A methionine on one strand of the target, a GNAT family acetyltransferase from Marinicella, lay in a site that also spanned neighbouring helices and loops. The binder was an 88-residue miniprotein. Every structure and binding outcome described here was computed, and none was measured.

Target sequence: MSFEFKEYDVKSICYPQAWDLREQVLRTPLGLSLTAKDRDSDQNCWHFGLFKNNQIIATVTIEPQDVANDKPQHVKLRQMVVSPDFQNQGLGQKLIKNTEQALHEKSVTSIILAARLPAVKFYQKLGYKPRGSVYHHLRIDHRDMWKNLD

Starting binder sequence: MSKREALERIARKVAAVDPDDEEALKRLAEEAVREAKEAGVSGYELARVVYDAMPVHRKASMLYYLWKFWRELYGDEDEEAFAPWFYN

Modelled complex:
Amino acid sequence: MSFEFKEYDVKSICYPQAWDLREQVLRTPLGLSLTAKDRDSDQNCWHFGLFKNNQIIATVTIEPQDVANDKPQHVKLRQMVVSPDFQNQGLGQKLIKNTEQALHEKSVTSIILAARLPAVKFYQKLGYKPRGSVYHHLRIDHRDMWKNLD
Amino acid sequence: MSKREALERIARKVAAVDPDDEEALKRLAEEAVREAKEAGVSGYELARVVYDAMPVHRKASMLYYLWKFWRELYGDEDEEAFAPWFYN
Repeated sequence: MSFEFKEYDVKSICYPQAWDLREQVLRTPLGLSLTAKDRDSDQNCWHFGLFKNNQIIATVTIEPQDVANDKPQHVKLRQMVVSPDFQNQGLGQKLIKNTEQALHEKSVTSIILAARLPAVKFYQKLGYKPRGSVYHHLRIDHRDMWKNLD
Repeated sequence: MSKREALERIARKVAAVDPDDEEALKRLAEEAVREAKEAGVSGYELARVVYDAMPVHRKASMLYYLWKFWRELYGDEDEEAFAPWFYN
């Protein structure tokens, strides 16, 4: 067992690998791609990953939602993926639990996310609660979910 | 029929379906879920075989139909097997 949890940024050596993983798993199966807007947005986000032998194998991107400039308290969880080669090993749960701890250490108090419908139960088991109705976005059905960290 | 034989048959059917015929995809997804369940194939095994066999631009649609029929026919048992393809 040698997975390491780390924060990274757009200048990190792993960032192109994380970008490719997000695109291949989350976008291309829907006939979509990541775009320049996604790259620009990434500049203003926190990124976390699980690593094996210096290779990123799971990633999640966190968008601060507050206009406040010092310590954003509300964030949006986005673009979470676990490499297909490492699935069925509890790594999705491991990534989220470690990310929540890191966010708590940053004084974040709440997370929202737009869950794709097949993943809603995964987030529910991690304590996220649905809010609002099902809606169609980026060619797949979603439901918003949220969790208080405090 | 063994799990391996069932998965191979499902893979062949998925590879042969017209990926632009939405109703054919739905019918095949329901059939694949039933065949997988009868052969003792897990949702994870089914999802992976279908993911590997579908043309790239239809992978998400097919996985979504598999999840939908699995849930409708068998409840939320093993429906988490489909979640890793749809984390966000």

Each trial introduced one mutation into the parent, the best design up to that point, and was judged against it.

## Trial 1: Y87I

Y87I appeared to compromise predicted binding. The binder's loop residue Tyr87 had packed against target Met80, Val82, Gly92 and Phe122, whereas isoleucine reached only Met80 and Phe122. The shorter side chain probably left this largely hydrophobic patch underfilled.

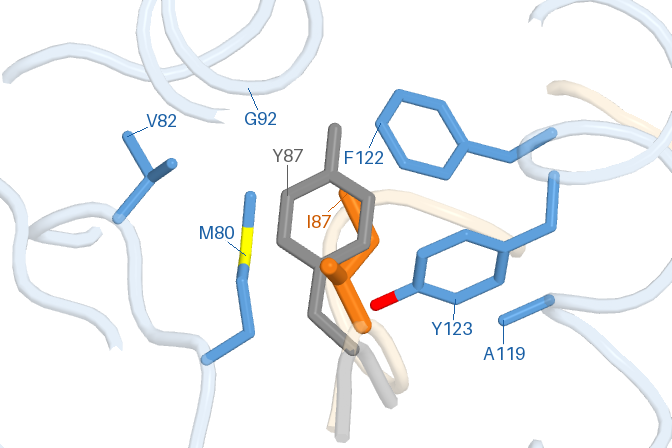
Y87I near target Met80, Val82, Gly92 and Phe122, with the old side chain gray, the new one orange and target residues blue. In every panel, a dashed line is a polar contact in that particular model; the text counts only contacts that most of the models share.

## Trial 2: F86L

Given F86L, the model expected diminished binding. Phe86, in binder helix 5, had rested against target Arg116, Pro118 and Ile140, but leucine retained only Pro118, suggesting that a flat ring spanned this surface better. Binder Arg48 also lost its salt bridge to target Asp85.

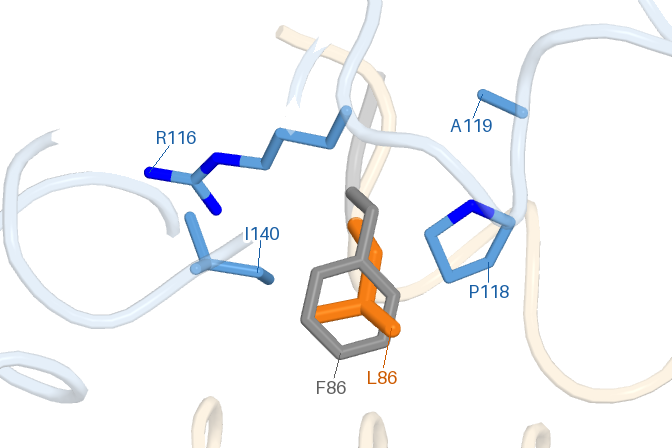
F86L with target Arg116, Pro118 and Ile140.

## Trial 3: F86W

F86W put predicted binding far below the parent's. Tryptophan kept all of phenylalanine's partners, so its own contacts did not explain the drop. Its bulk may have displaced the adjoining binder loop, where Tyr87 left target Gly92 and Asn88 switched backbone partners from target Ala114 to Met80.

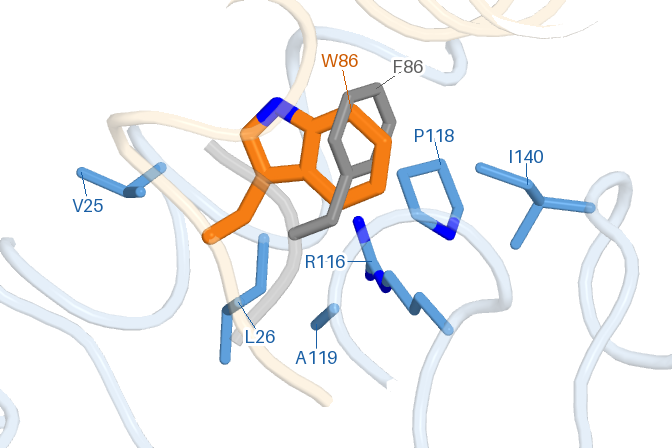
F86W with target Val25, Leu26, Arg116, Pro118 and Ile140.

## Trial 4: P84G

P84G appeared to boost predicted binding, and this design became the parent. In binder helix 5, proline's packing against target Gln87 gave way to a hydrogen bond from the glycine backbone. Removing the rigid ring may have let the binder's tail settle: its Asn88 gained packing against target Arg78, and its Glu79 formed a salt bridge with target Lys125.

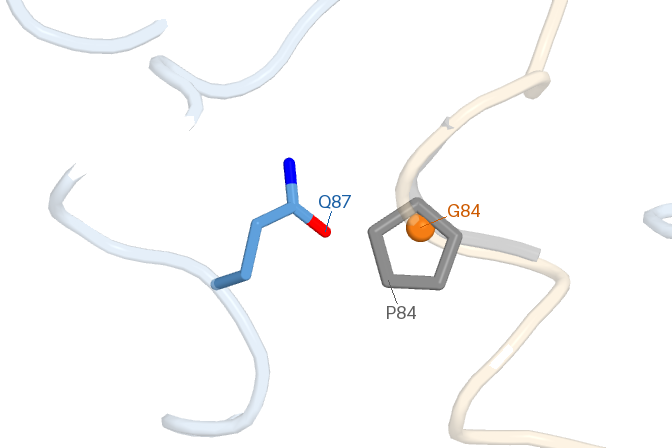
P84G with target Gln87.

## Trial 5: N88Y

With N88Y, the model expected weaker binding. The binder's terminal Asn88 had hydrogen-bonded to the backbone of target Leu77 and Gln79 and packed against Leu77 and Arg78. Tyrosine kept the main-chain bonds to target Gln79 and Met80 but lay against Ala114 and Arg116. A compact amide apparently suited the strand's polar backbone better.

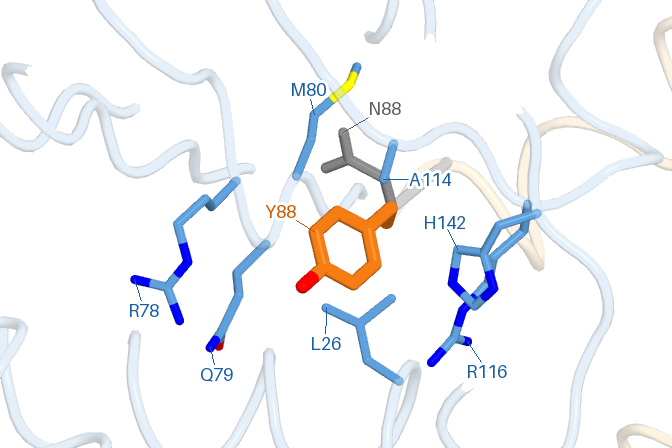
N88Y with target Arg78, Gln79, Met80, Ala114 and Arg116.

## Trial 6: A60K

A60K lowered predicted binding. Ala60, in binder helix 4, had touched target Pro29 and Leu30 and shared a main-chain hydrogen bond with Pro29. Lysine preserved the packing but lost that bond and brought a positive charge near target Arg116. Either change could have been unfavorable.

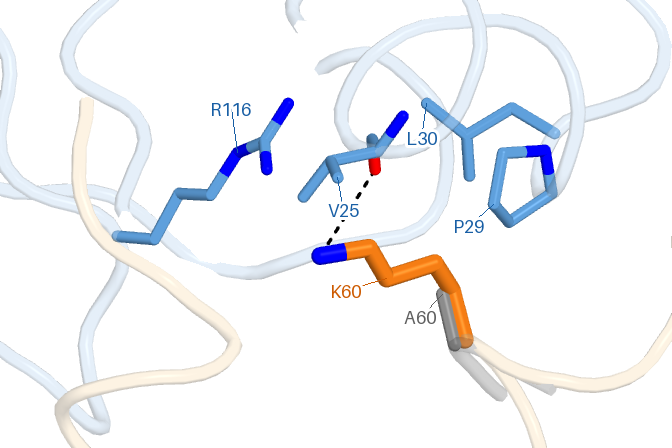
A60K with target Pro29, Leu30 and Arg116.

## Trial 7: D76H

D76H appeared neutral for predicted binding, and the parent was retained. Histidine at this binder loop position still touched target Lys121 but lacked aspartate's salt bridge. Binder Glu79 also lost its pairing with target Lys125, so these ion pairs seemed to contribute little.

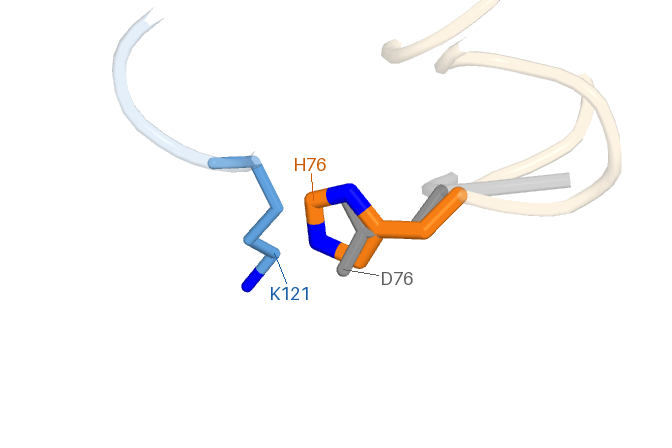
D76H with target Lys121.

## Trial 8: A83W

Given A83W, the model expected greatly diminished binding. Ala83, in binder helix 5, had sat against target Ala119, and the mutant could not be placed reliably on the target. Contact between alanines implies a close approach, probably too close to admit an indole ring.

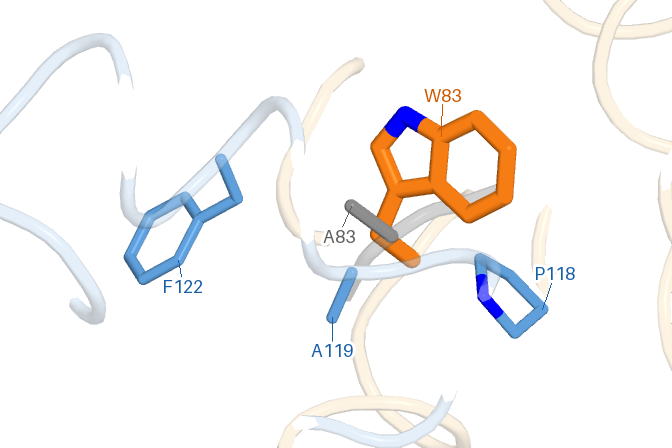
A83W with target Pro118, Ala119 and Phe122.

## Trial 9: W85H

W85H took predicted binding below the parent's. Trp85, in binder helix 5, had covered target Pro84 and Gln87, while histidine only grazed target Val25, Gln87 and Arg116. The smaller, more polar ring probably offered too little surface to that loop.

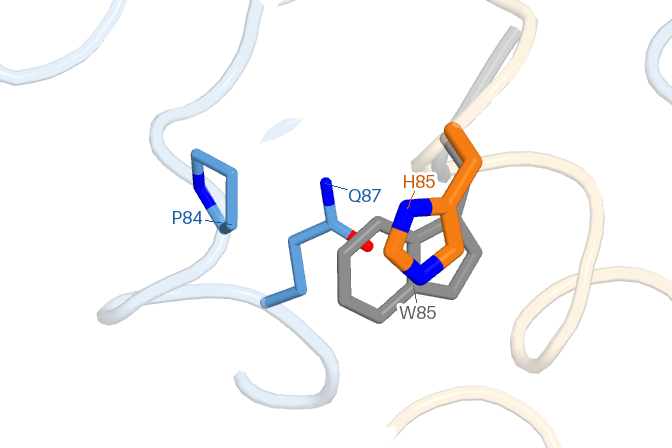
W85H with target Pro84 and Gln87.

## Trial 10: Y87T

Y87T appeared to compromise predicted binding severely. In this parent, binder Tyr87 combined its hydrophobic packing with a main-chain hydrogen bond to target Arg116. Threonine gave no dependable model of the complex, consistent with a small polar residue being unable to anchor the loop.

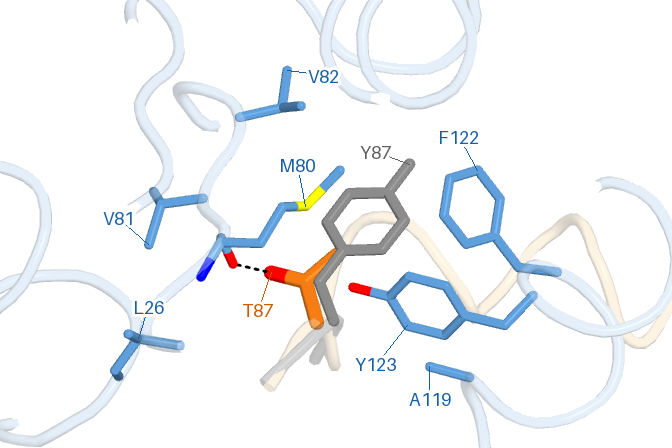
Y87T with target Met80, Val82, Phe122 and Tyr123.

## Trial 11: A81L

With A81L, the model expected much weaker binding. Both alanine and leucine at this position in binder helix 5 merely brushed target Asn88, so direct contacts left the result unexplained. The larger residue may have shifted its neighbours, since binder Trp85 lost target Gln87 and binder Asn88 lost target Arg78.

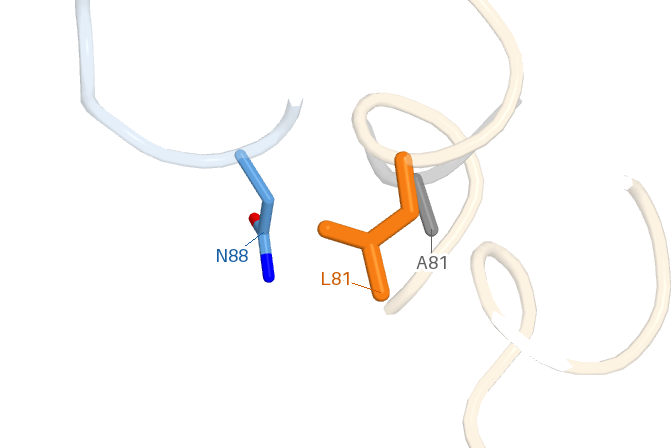
A81L with target Asn88.

## Trial 12: Y87Q

Y87Q sent predicted binding far below the parent's. The mutant's position on the target was uncertain, so no contacts could be assigned. Glutamine is longer than threonine but also polar, and presumably could not replace the ring that had lain against target Met80, Val82 and Phe122.

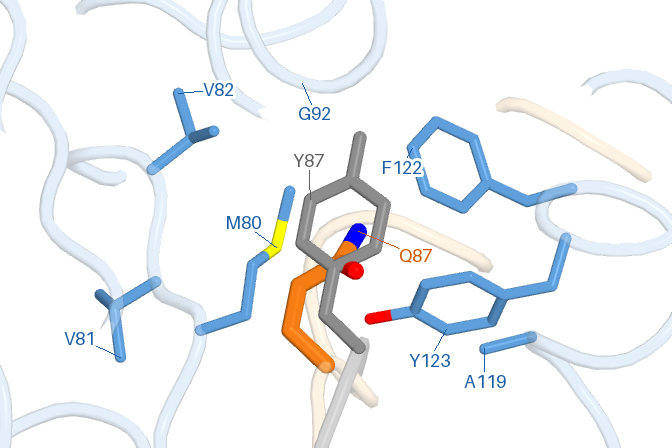
Y87Q with target Met80, Val82, Gly92 and Phe122.

## Trial 13: Y64L

Y64L appeared to leave predicted binding about the same and was not carried forward. Leucine in binder helix 4 kept tyrosine's packing against target Pro118 and Ile140 while giving up its hydrogen bond to Asp141. Hydrophobic coverage seemed sufficient here.

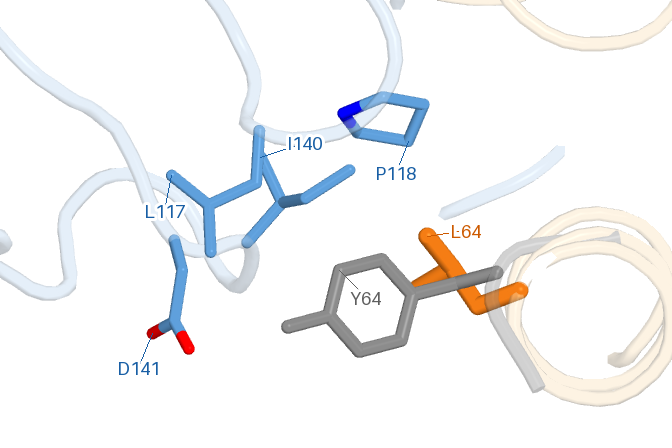
Y64L with target Pro118, Ile140 and Asp141.

## Trial 14: A60G

Given A60G, the model expected improved binding, and the mutation joined P84G in the parent. Glycine gave up alanine's packing against target Pro29 and Leu30 but kept the main-chain bond to Pro29, which lysine had lost. No new contact explained the gain, although removing the methyl group may have eased the backbone's approach.

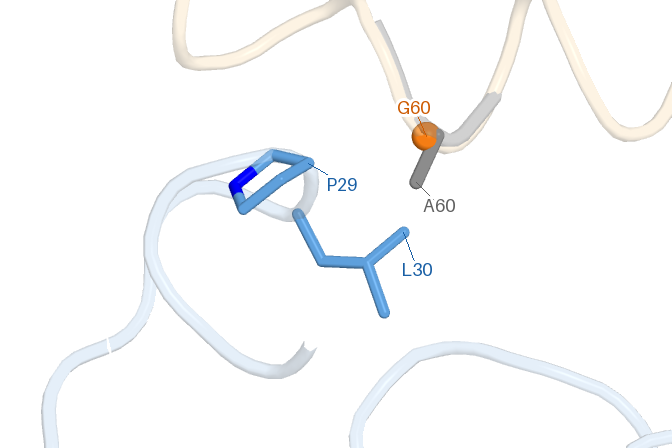
A60G with target Pro29 and Leu30.

## Trial 15: F86W

F86W, tested in the new parent, lowered predicted binding sharply again. Tryptophan added target Leu30 to phenylalanine's partners, Arg116, Pro118 and Ile140. Broader contact thus brought no benefit, and because no losses appeared elsewhere this time, a poor fit of the larger ring remained only a plausible explanation.

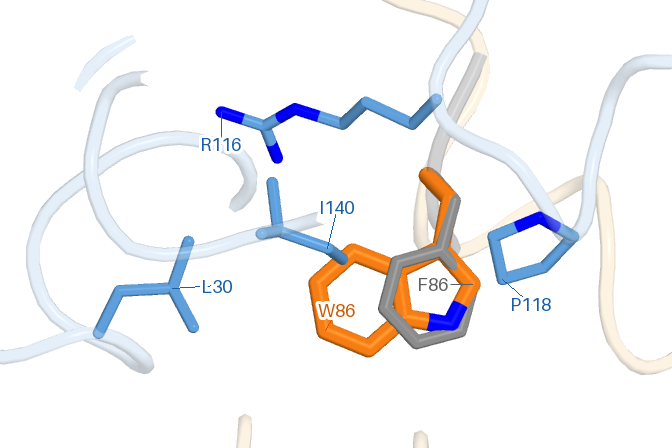
F86W with target Leu30, Arg116, Pro118 and Ile140.

## Trial 16: Y87T

Y87T, also retested, again appeared to compromise predicted binding severely. Threonine touched target Met80 and hydrogen-bonded to its backbone, but lacked tyrosine's contacts with Val82, Gly92 and Phe122. The polar bond evidently did not make up for the vacated hydrophobic surface.

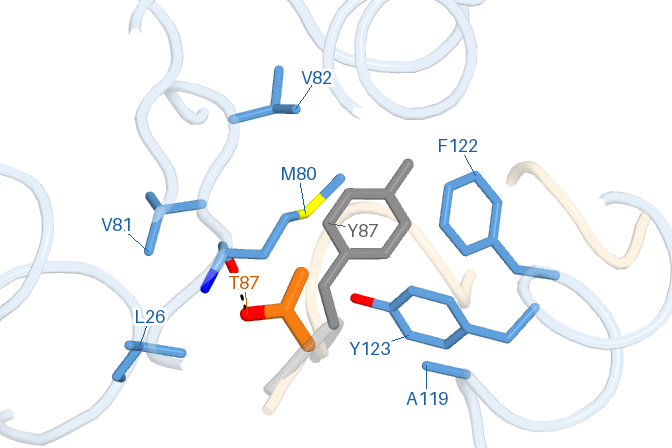
Y87T with target Met80, Val82 and Phe122.

## Trial 17: Y51W

With Y51W, the model expected stronger binding, and the mutation was kept. Tyr51, in binder helix 3, had packed against target Pro84, while tryptophan also reached target Pro29. Proline rings stack well on aromatic faces, and the wider indole probably helped by bridging these separate target loops.

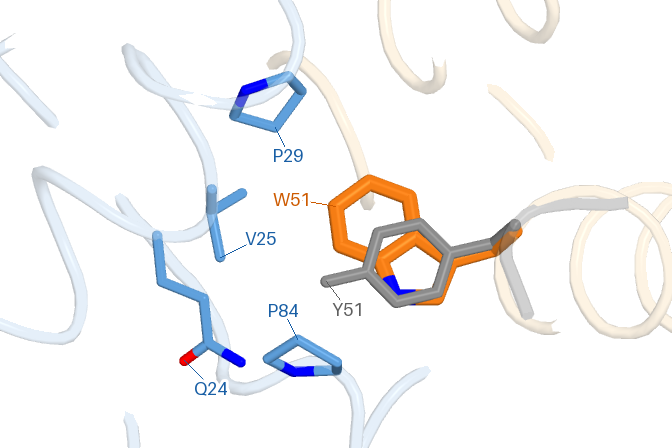
Y51W with target Gln24, Val25, Pro29 and Pro84.

## Final design

The best design combined Y51W, A60G and P84G. It was predicted to bind far better than the starting binder, and its interface was modelled with confidence.

Final binder sequence: MSKREALERIARKVAAVDPDDEEALKRLAEEAVREAKEAGVSGYELARVVWDAMPVHRKGSMLYYLWKFWRELYGDEDEEAFAGWFYN

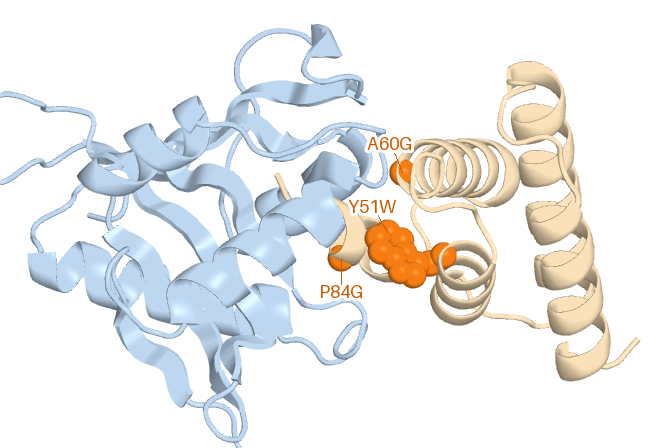
The final complex, with the target pale blue, the binder pale orange and side chains that differ from the start as orange spheres.

## What the predictions favored

The predictions favored an interface carried by the binder's C-terminal residues: tyrosine at 87 against target Met80, Val82 and Phe122; phenylalanine at 86 against Arg116, Pro118 and Ile140; tryptophan at 85 over Pro84 and Gln87; and asparagine at 88 along the backbone from Leu77 to Met80. Tryptophan at binder position 51 extended the aromatic coverage across target Pro29 and Pro84.

Small residues were preferred at other binder positions, with glycine at 60 and 84 and alanine at 81 and 83. Position 64 accepted leucine in place of tyrosine, and the salt bridge from position 76 seemed dispensable. The predictions argued against smaller or non-aromatic residues at 87, either leucine or tryptophan at 86, histidine at 85, tyrosine at 88, added bulk at 81 or 83, and lysine at 60, near the target's Arg116.